A nanobody against a Paenibacillaceae NIPSNAP domain-containing protein

The site on this NIPSNAP domain-containing protein from Paenibacillaceae posed a problem of mixed chemistry. Spread over loops, strands and helices, it combined small nonpolar side chains with polar and charged groups, so a binder had to cover shallow features without stranding hydrogen-bonding partners. All structures and outcomes here were computed, and none was tested by experiment.

Target: MKGRGAMFKCFVEYRIASEHCSAYTQWMKARLVDNPHVHLYEGTEQPGLYVEVWEAATEGAAEQMKKERCDERSAWHEMTCWVPGGPSKVHAWIFRAV

Starting nanobody: EVKLVESGGGLVQPGGSLRLSCAASGSLDSFKIVGWYRQTPGKQRDLVADINKKGRAYYGDSVKGRFTISRDNTKNTVYLQMNSLKPEDTAVYYCYGFGSTNTLYWGQGTQVTVSS

Predicted complex (target, then binder):
């Protein structure tokens, strides 16, 4: 299979309570080191709103990333203690590049 | 623009090692991330490992500790050192790269077979 294909992205959005942002940032920085396909953004006019962008080369990989990112048994689940409203307020969607 | 060509696959016994190479016809610097997916018949391609321009690497859980990905920008080549190979590592391994826009490149694939 040569040539170009469409990439997929999994977007993960949540808020971090202001009193937890320092702990969250430190925790997340360490995780980003080992996850080069993940990029983190904070809202420019919405402090504490974060979006993770997970890049995948196939839809199946994006689906697995979303599943693992949101699994309560994964190490990722630890950050939900900093999210107002808990794990149900971590939202994820998969998009295909057009 | 850039073409990716894999080499280094083959037949190896369990516990053995192989080193895969992925040569880019252009500059690896055109990719924000390069790496390897693998595919067994009838299944989707799974992410094995990838590495960004700064040398930060990801490894899938099934290969962490056994595989090492590296890149050599002067040779425009990405390497996957595969140690302690298991039968479940048998697959076609595809080099891939994400450009700075929504552009995805694939190599042709190289077969790795781990069998006693």
């Amino acid at each position: 299979m040569k040539g170009r294909g469409a990439m997929f992205k999994c977007f993960v959005e949540y808020r971090i309570a202001s009193e937890h942002c320092s702990a969250y940032t430190q925790w997340m920085k360490a995780r980003l080191v080992d996850n080069p396909h993940v990029h983190l953004y904070e809202g420019t006019e919405q402090p504490g709103l974060y979006v993770e962008v997970w890049e995948a080369a196939t839809e199946g990989a994006a689906e697995q990333m979303k599943k693992e990112r949101c699994d309560e048994r994964s190490a990722w689940h630890e950050m939900t203690c900093w999210v107002p409203g808990g794990p149900s307020k971590v939202h994820a969607w998969i998009f295909r590049a057009v | 623009e850039v073409k990716l060509v894999e080499s280094g696959g083959g037949l190896v016994q369990p516990g053995g090692s192989l080193r895969l190479s992925c040569a880019a016809s252009g500059s690896l610097d055109s990719f924000k991330i390069v790496g390897w997916y693998r595919q067994t018949p009838g299944k989707q391609r799974d992410l094995v490992a990838d590495i960004n321009k700064k040398g930060r690497a990801y490894y899938g859980d099934s290969v962490k500790g056994r595989f090492t990905i590296s890149r050599d920008n002067t040779k425009n080549t990405v390497y996957l050192q595969m140690n302690s190979l298991k039968p479940e590592d048998t697959a076609v391994y595809y080099c891939y790269g994400f450009g700075s826009t929504n552009t995805l490149y694939w190599g042709q694939g190289t077969q790795v077979t781990v069998s006693s």

Numbering ran sequentially along each chain, without an antibody scheme. Every swap was made in the nanobody, and each step was compared with the reference, the best design up to that point.

Step 1. The CDR2 swaps p.Asp50Tyr and p.Tyr58Thr gave a much poorer predicted binder. Tyr58 had rested against the target's Asn35–Pro36–His37 loop, which Asp50 only grazed. The variant could not be placed reliably, leaving its new contacts unknown, but crowding at one position and lost coverage at the other were both plausible.

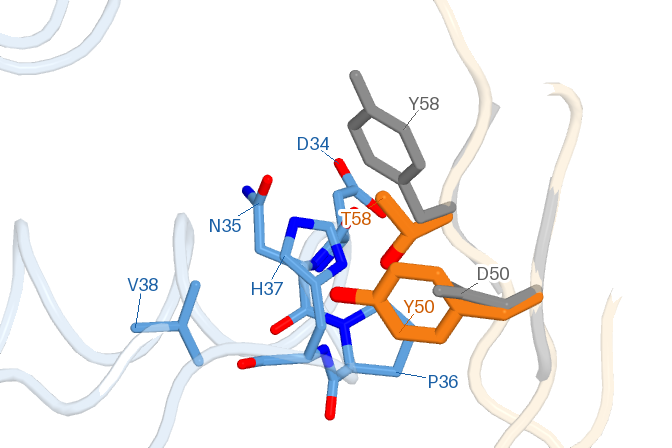
The swaps p.Asp50Tyr and p.Tyr58Thr overlaid on the reference pose near target Asn35, Pro36 and His37, with old side chains gray, new ones orange and target residues blue. In every panel, a dashed line is a polar contact in that particular model; the text goes by what most predictions agree on, which may be fewer bonds.

Step 2. With p.Tyr58Lys in CDR2 and p.Phe98Met in CDR3, the nanobody was a far poorer predicted binder. Flexible chains replaced both the ring on the target's Pro36 loop and the ring against its Met7, Glu55 and Ala57. No dependable pose emerged, and either loss could have been responsible.

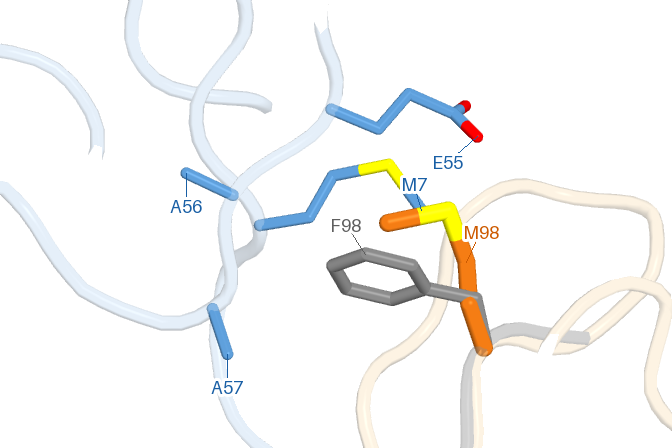
The swap p.Phe98Met overlaid on the reference pose beside target Met7, Glu55 and Ala57.

Step 3. Combining p.Arg56Asn in CDR2 with p.Tyr96Glu in CDR3 also produced a much poorer predicted binder, with no trustworthy pose. Arg56 had lain against target Val33, and Tyr96 had brushed target Ala57. Asparagine may have been too short, or glutamate may have disfavored its nonpolar neighbor.

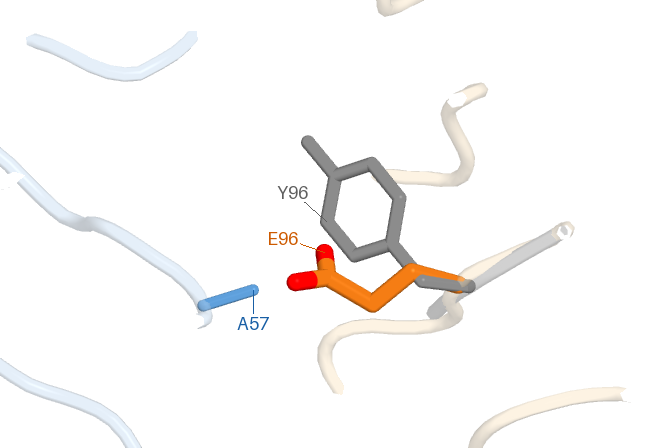
The swap p.Tyr96Glu overlaid on the reference pose near target Ala57.

Step 4. A far poorer predicted binder followed p.Asn52Ile in CDR2 and p.Phe98Thr. Asn52 had met target Pro36, while Phe98 had spanned target Met7, Glu55 and Ala57. Both replacements branched close to the backbone, and threonine offered much less surface than phenylalanine, but the uncertain pose left the cause open.

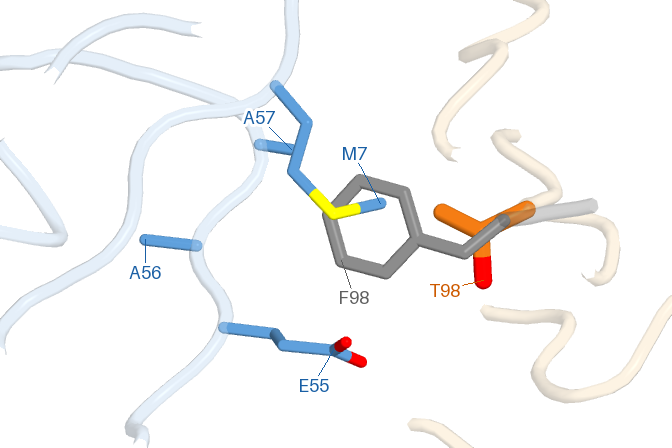
The swap p.Phe98Thr with target Met7, Glu55 and Ala57.

Step 5. The pair p.Arg56Asn and p.Tyr58Asn made a much poorer predicted binder that could not be positioned with confidence. Short amides replaced the side chains that had reached target Val33 and the Asn35–His37 loop, probably thinning the nonpolar contact made by CDR2.

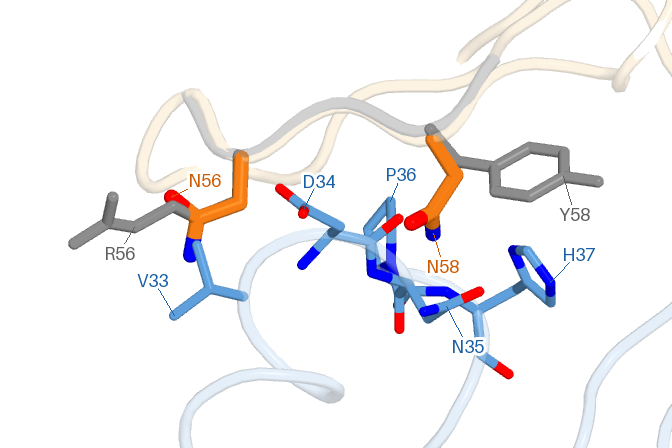
The swaps p.Arg56Asn and p.Tyr58Asn overlaid on the reference pose along target Val33 to His37.

Step 6. On its own, p.Tyr58Glu yielded a poorer predicted binder, again without a reliable pose. Aromatic faces pack well against proline and histidine rings, and a flexible, charged glutamate presumably could not cover target Pro36 and His37 in the same way.

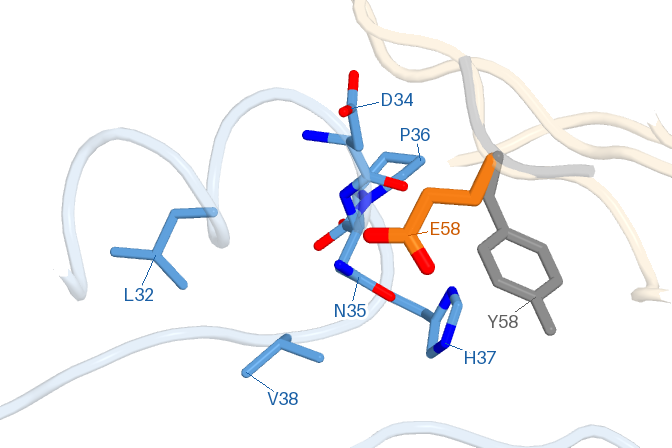
The swap p.Tyr58Glu overlaid on the reference pose beside target Asn35, Pro36 and His37.

Step 7. The single swap p.Tyr58Thr left a far poorer predicted binder. Its placement was uncertain even though threonine was neutral and kept a hydroxyl. Together with step 6, this suggested that the target's Pro36 loop needed the broad ring of tyrosine. It also showed that this swap sufficed for a loss as large as that in step 1.

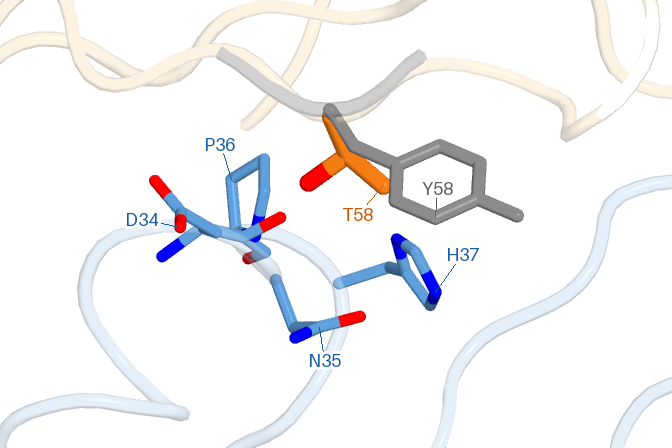
The swap p.Tyr58Thr overlaid on the reference pose beside target Asn35, Pro36 and His37.

Step 8. The nanobody carrying p.Asp50Ile alone was a much poorer predicted binder, with no credible pose. Asp50 had made only glancing contact with target Pro36 and His37, so lost packing hardly explained the result. A small polar group may have been needed beside the histidine, or to hold CDR2 in shape.

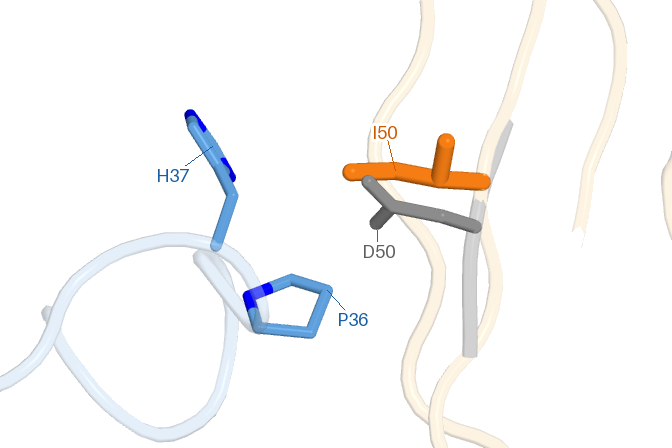
The swap p.Asp50Ile with target Pro36 and His37.

Step 9. Together, p.Asn52Val and p.Ala57Ile in CDR2 resulted in a far poorer predicted binder. Asn52 had packed against target Pro36, and the nanobody's Ala57 had skimmed target Val33, Asp34 and Pro36. Branched side chains might have distorted CDR2, although no firm pose was available to show it.

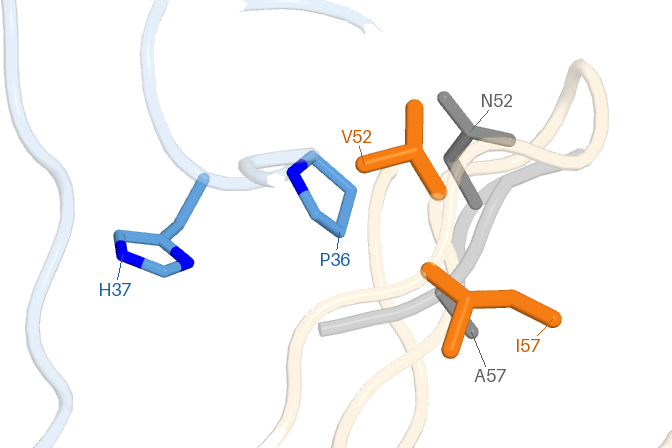
The swaps p.Asn52Val and p.Ala57Ile overlaid on the reference pose near target Pro36 and His37.

Step 10. Pairing p.Tyr58Ile with p.Leu104Val in CDR3 gave a much poorer predicted binder and no dependable placement. Leu104 had touched target Gly5 and Ala57. The renewed loss of the ring beside target Pro36 could have accounted for the outcome, so little could be inferred about valine.

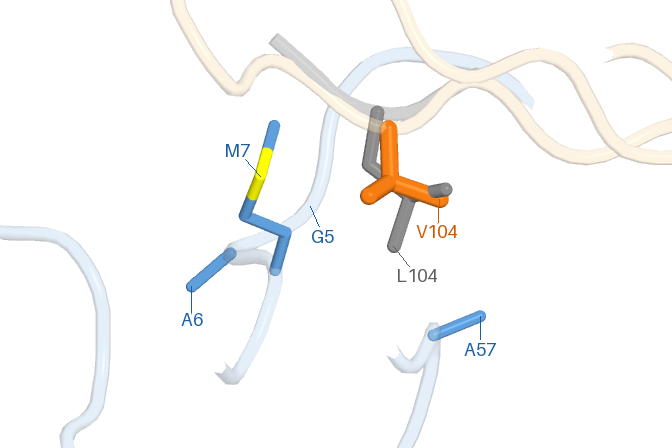
The swap p.Leu104Val overlaid on the reference pose near target Gly5, Met7 and Ala57.

Step 11. Introducing p.Ala57Phe made the nanobody a poorer predicted binder. Like the alanine, the ring only skimmed target Val33, Asp34 and Pro36, now brushing Asn35 as well. The extra bulk found no close packing, though these contacts did not reveal why it was a liability.

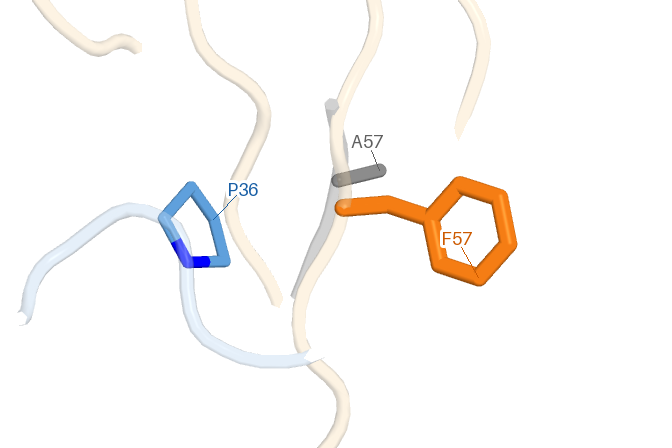
The swap p.Ala57Phe near target Pro36.

Step 12. The swap p.Phe98Tyr produced a better predicted binder and became the reference. The ring stayed against target Met7 and Glu55 but no longer packed against target Ala57. A hydroxyl may have suited the neighborhood of the glutamate, yet no steady hydrogen bond appeared there, and the contacts left the gain unexplained.

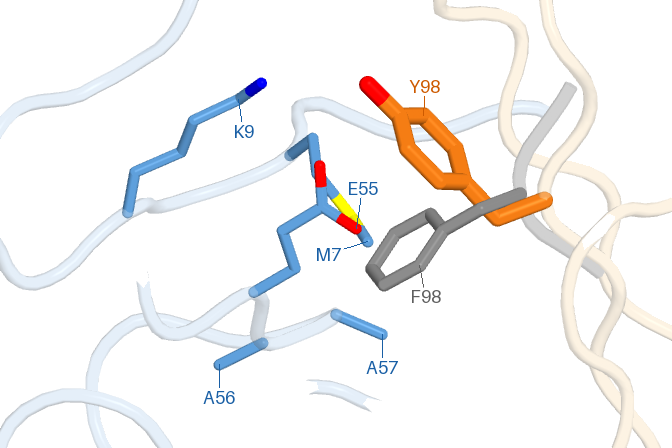
The swap p.Phe98Tyr among target Met7, Lys9, Glu55 and Ala57.

Step 13. Adding p.Ile33Met in CDR1 and p.Tyr105Trp in CDR3 led to a poorer predicted binder. The pose shifted: Met33 kept target Pro36 but lost His37, and Trp105 lay on target Met1, Lys2 and Gly3, whereas tyrosine had met Arg4. Nanobody Lys32 gained packing on target Pro36, and Gln44 and Asn52 bonded to the backbone of target Glu59 and Asp34, respectively. These gains apparently did not repay the loss of the Lys32 salt bridge to target Glu55, the Tyr37 hydrogen bond to the backbone of target Ala57, and a hydrogen bond that Asp50 made to target His37 in the reference.

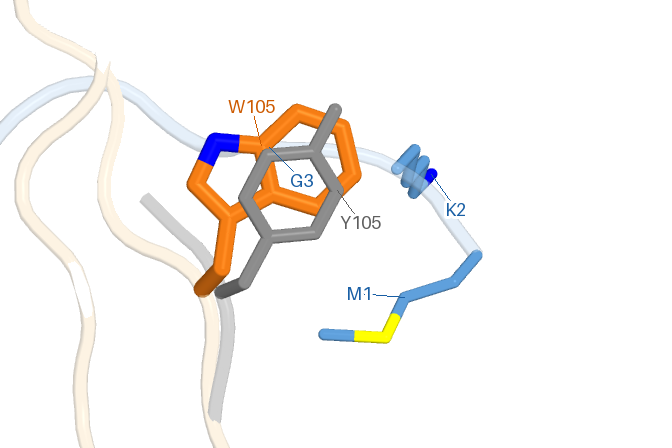
The swap p.Tyr105Trp near target Met1, Lys2 and Gly3, with the old binder overlaid on the new pose.

Step 14. With p.Lys54Gly in CDR2 and p.Leu104Thr, the design was a better predicted binder, and both swaps were kept. Position 54 had no lasting target contact before or after. Leu104 had simply packed against target Gly5, Met7 and Ala57; Thr104 retained the last two and hydrogen-bonded to the Gly5 backbone through both its main chain and its side chain. Nanobody Asn102 paired backbones with target Met7 and touched Ala97, and Tyr98 bonded to target Glu55, although Ile33 lost target His37. Closer pairing of CDR3 with the target backbone was a likely explanation, but neither swap was tested alone.

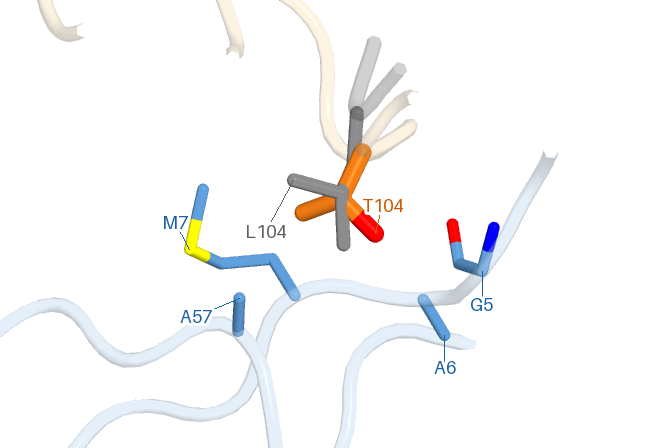
The swap p.Leu104Thr along target Gly5, Ala6, Met7 and Ala57.

Step 15. A much poorer predicted binder came of p.Asp50Met and p.Arg56Lys, and the pose became unreliable. Methionine could not be expected to reproduce the Asp50 hydrogen bond to target His37, consistent with the earlier nonpolar replacements. Lysine kept the charge of Arg56 but may have fitted target Val33 less well.

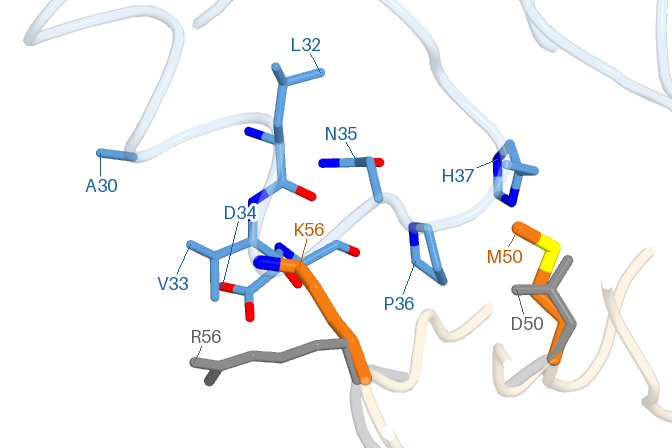
The swaps p.Asp50Met and p.Arg56Lys overlaid on the reference pose near target Val33, Pro36 and His37.

Step 16. The CDR3 swaps p.Tyr98Phe and p.Gly99Thr made a better predicted binder, which became the reference. Phe98 gave up the hydrogen bond to target Glu55 but packed across target Met7, Glu55, Ala56 and Ala57. Nanobody Ile33 regained target His37, while Thr104 moved its side-chain bond from the backbone of target Gly5 to that of Ala6 and stopped packing on Met7. Position 99 made no steady contact as either residue. Threonine may have stiffened the loop, but its effect could not be separated from that of the restored phenylalanine.

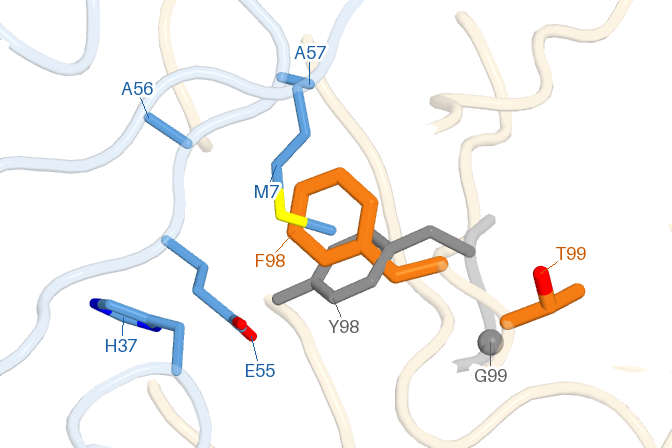
The swaps p.Tyr98Phe and p.Gly99Thr with target Met7, His37, Glu55 and Ala57.

Step 17. After p.Asn102Asp and p.Tyr105Asp in CDR3, the design was neither a better nor a poorer predicted binder, and the reference stood. Asp102 kept the backbone bond to target Met7, packed on that residue instead of Ala97, and formed a salt bridge with target Lys9, but sat close to the like-charged Glu55. Asp105 exchanged packing on target Arg4 for a salt bridge. Repulsion and the cost of shedding water may have offset the new attractions.

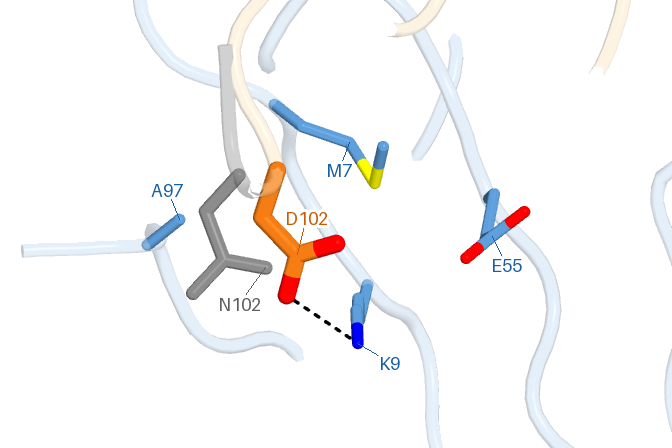
The swap p.Asn102Asp among target Met7, Lys9, Glu55 and Ala97.

The best design overall came from step 16. It differed from the start by p.Lys54Gly, p.Gly99Thr and p.Leu104Thr, and was a far better predicted binder, with a confidently modelled interface.

Final nanobody: EVKLVESGGGLVQPGGSLRLSCAASGSLDSFKIVGWYRQTPGKQRDLVADINKGGRAYYGDSVKGRFTISRDNTKNTVYLQMNSLKPEDTAVYYCYGFTSTNTTYWGQGTQVTVSS

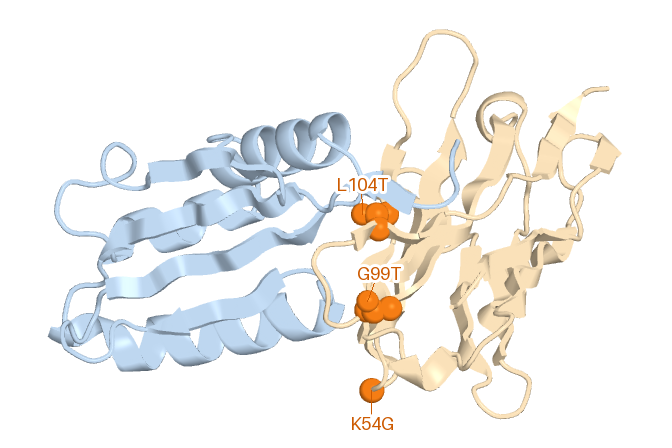
The final complex, with the target pale blue, the nanobody pale orange and the side chains that differ from the start as orange spheres.

At the target's Pro36 loop, the predictions favored an aromatic ring at nanobody position 58 and a small hydrogen-bond acceptor, Asp50, beside target His37. Nanobody Ile33, Asn52 and Arg56 completed this patch, although none was varied alone. Over target Met7 and Glu55, they favored a ring at position 98, with the choice between phenylalanine and tyrosine apparently depending on its neighbors.

Along target Gly3 to Met7, the favored design paired backbones through Asn102, Thr104 and Trp106, with a small hydroxyl-bearing side chain at 104. It also retained the Lys32 salt bridge to target Glu55 and the Tyr37 bond to the backbone of target Ala57. The predictions argued against nonaromatic residues at 58, nonpolar residues at 50, added bulk at nanobody position 57 and changes that displaced the polar anchors, and they showed no net reward for the added pair of salt bridges.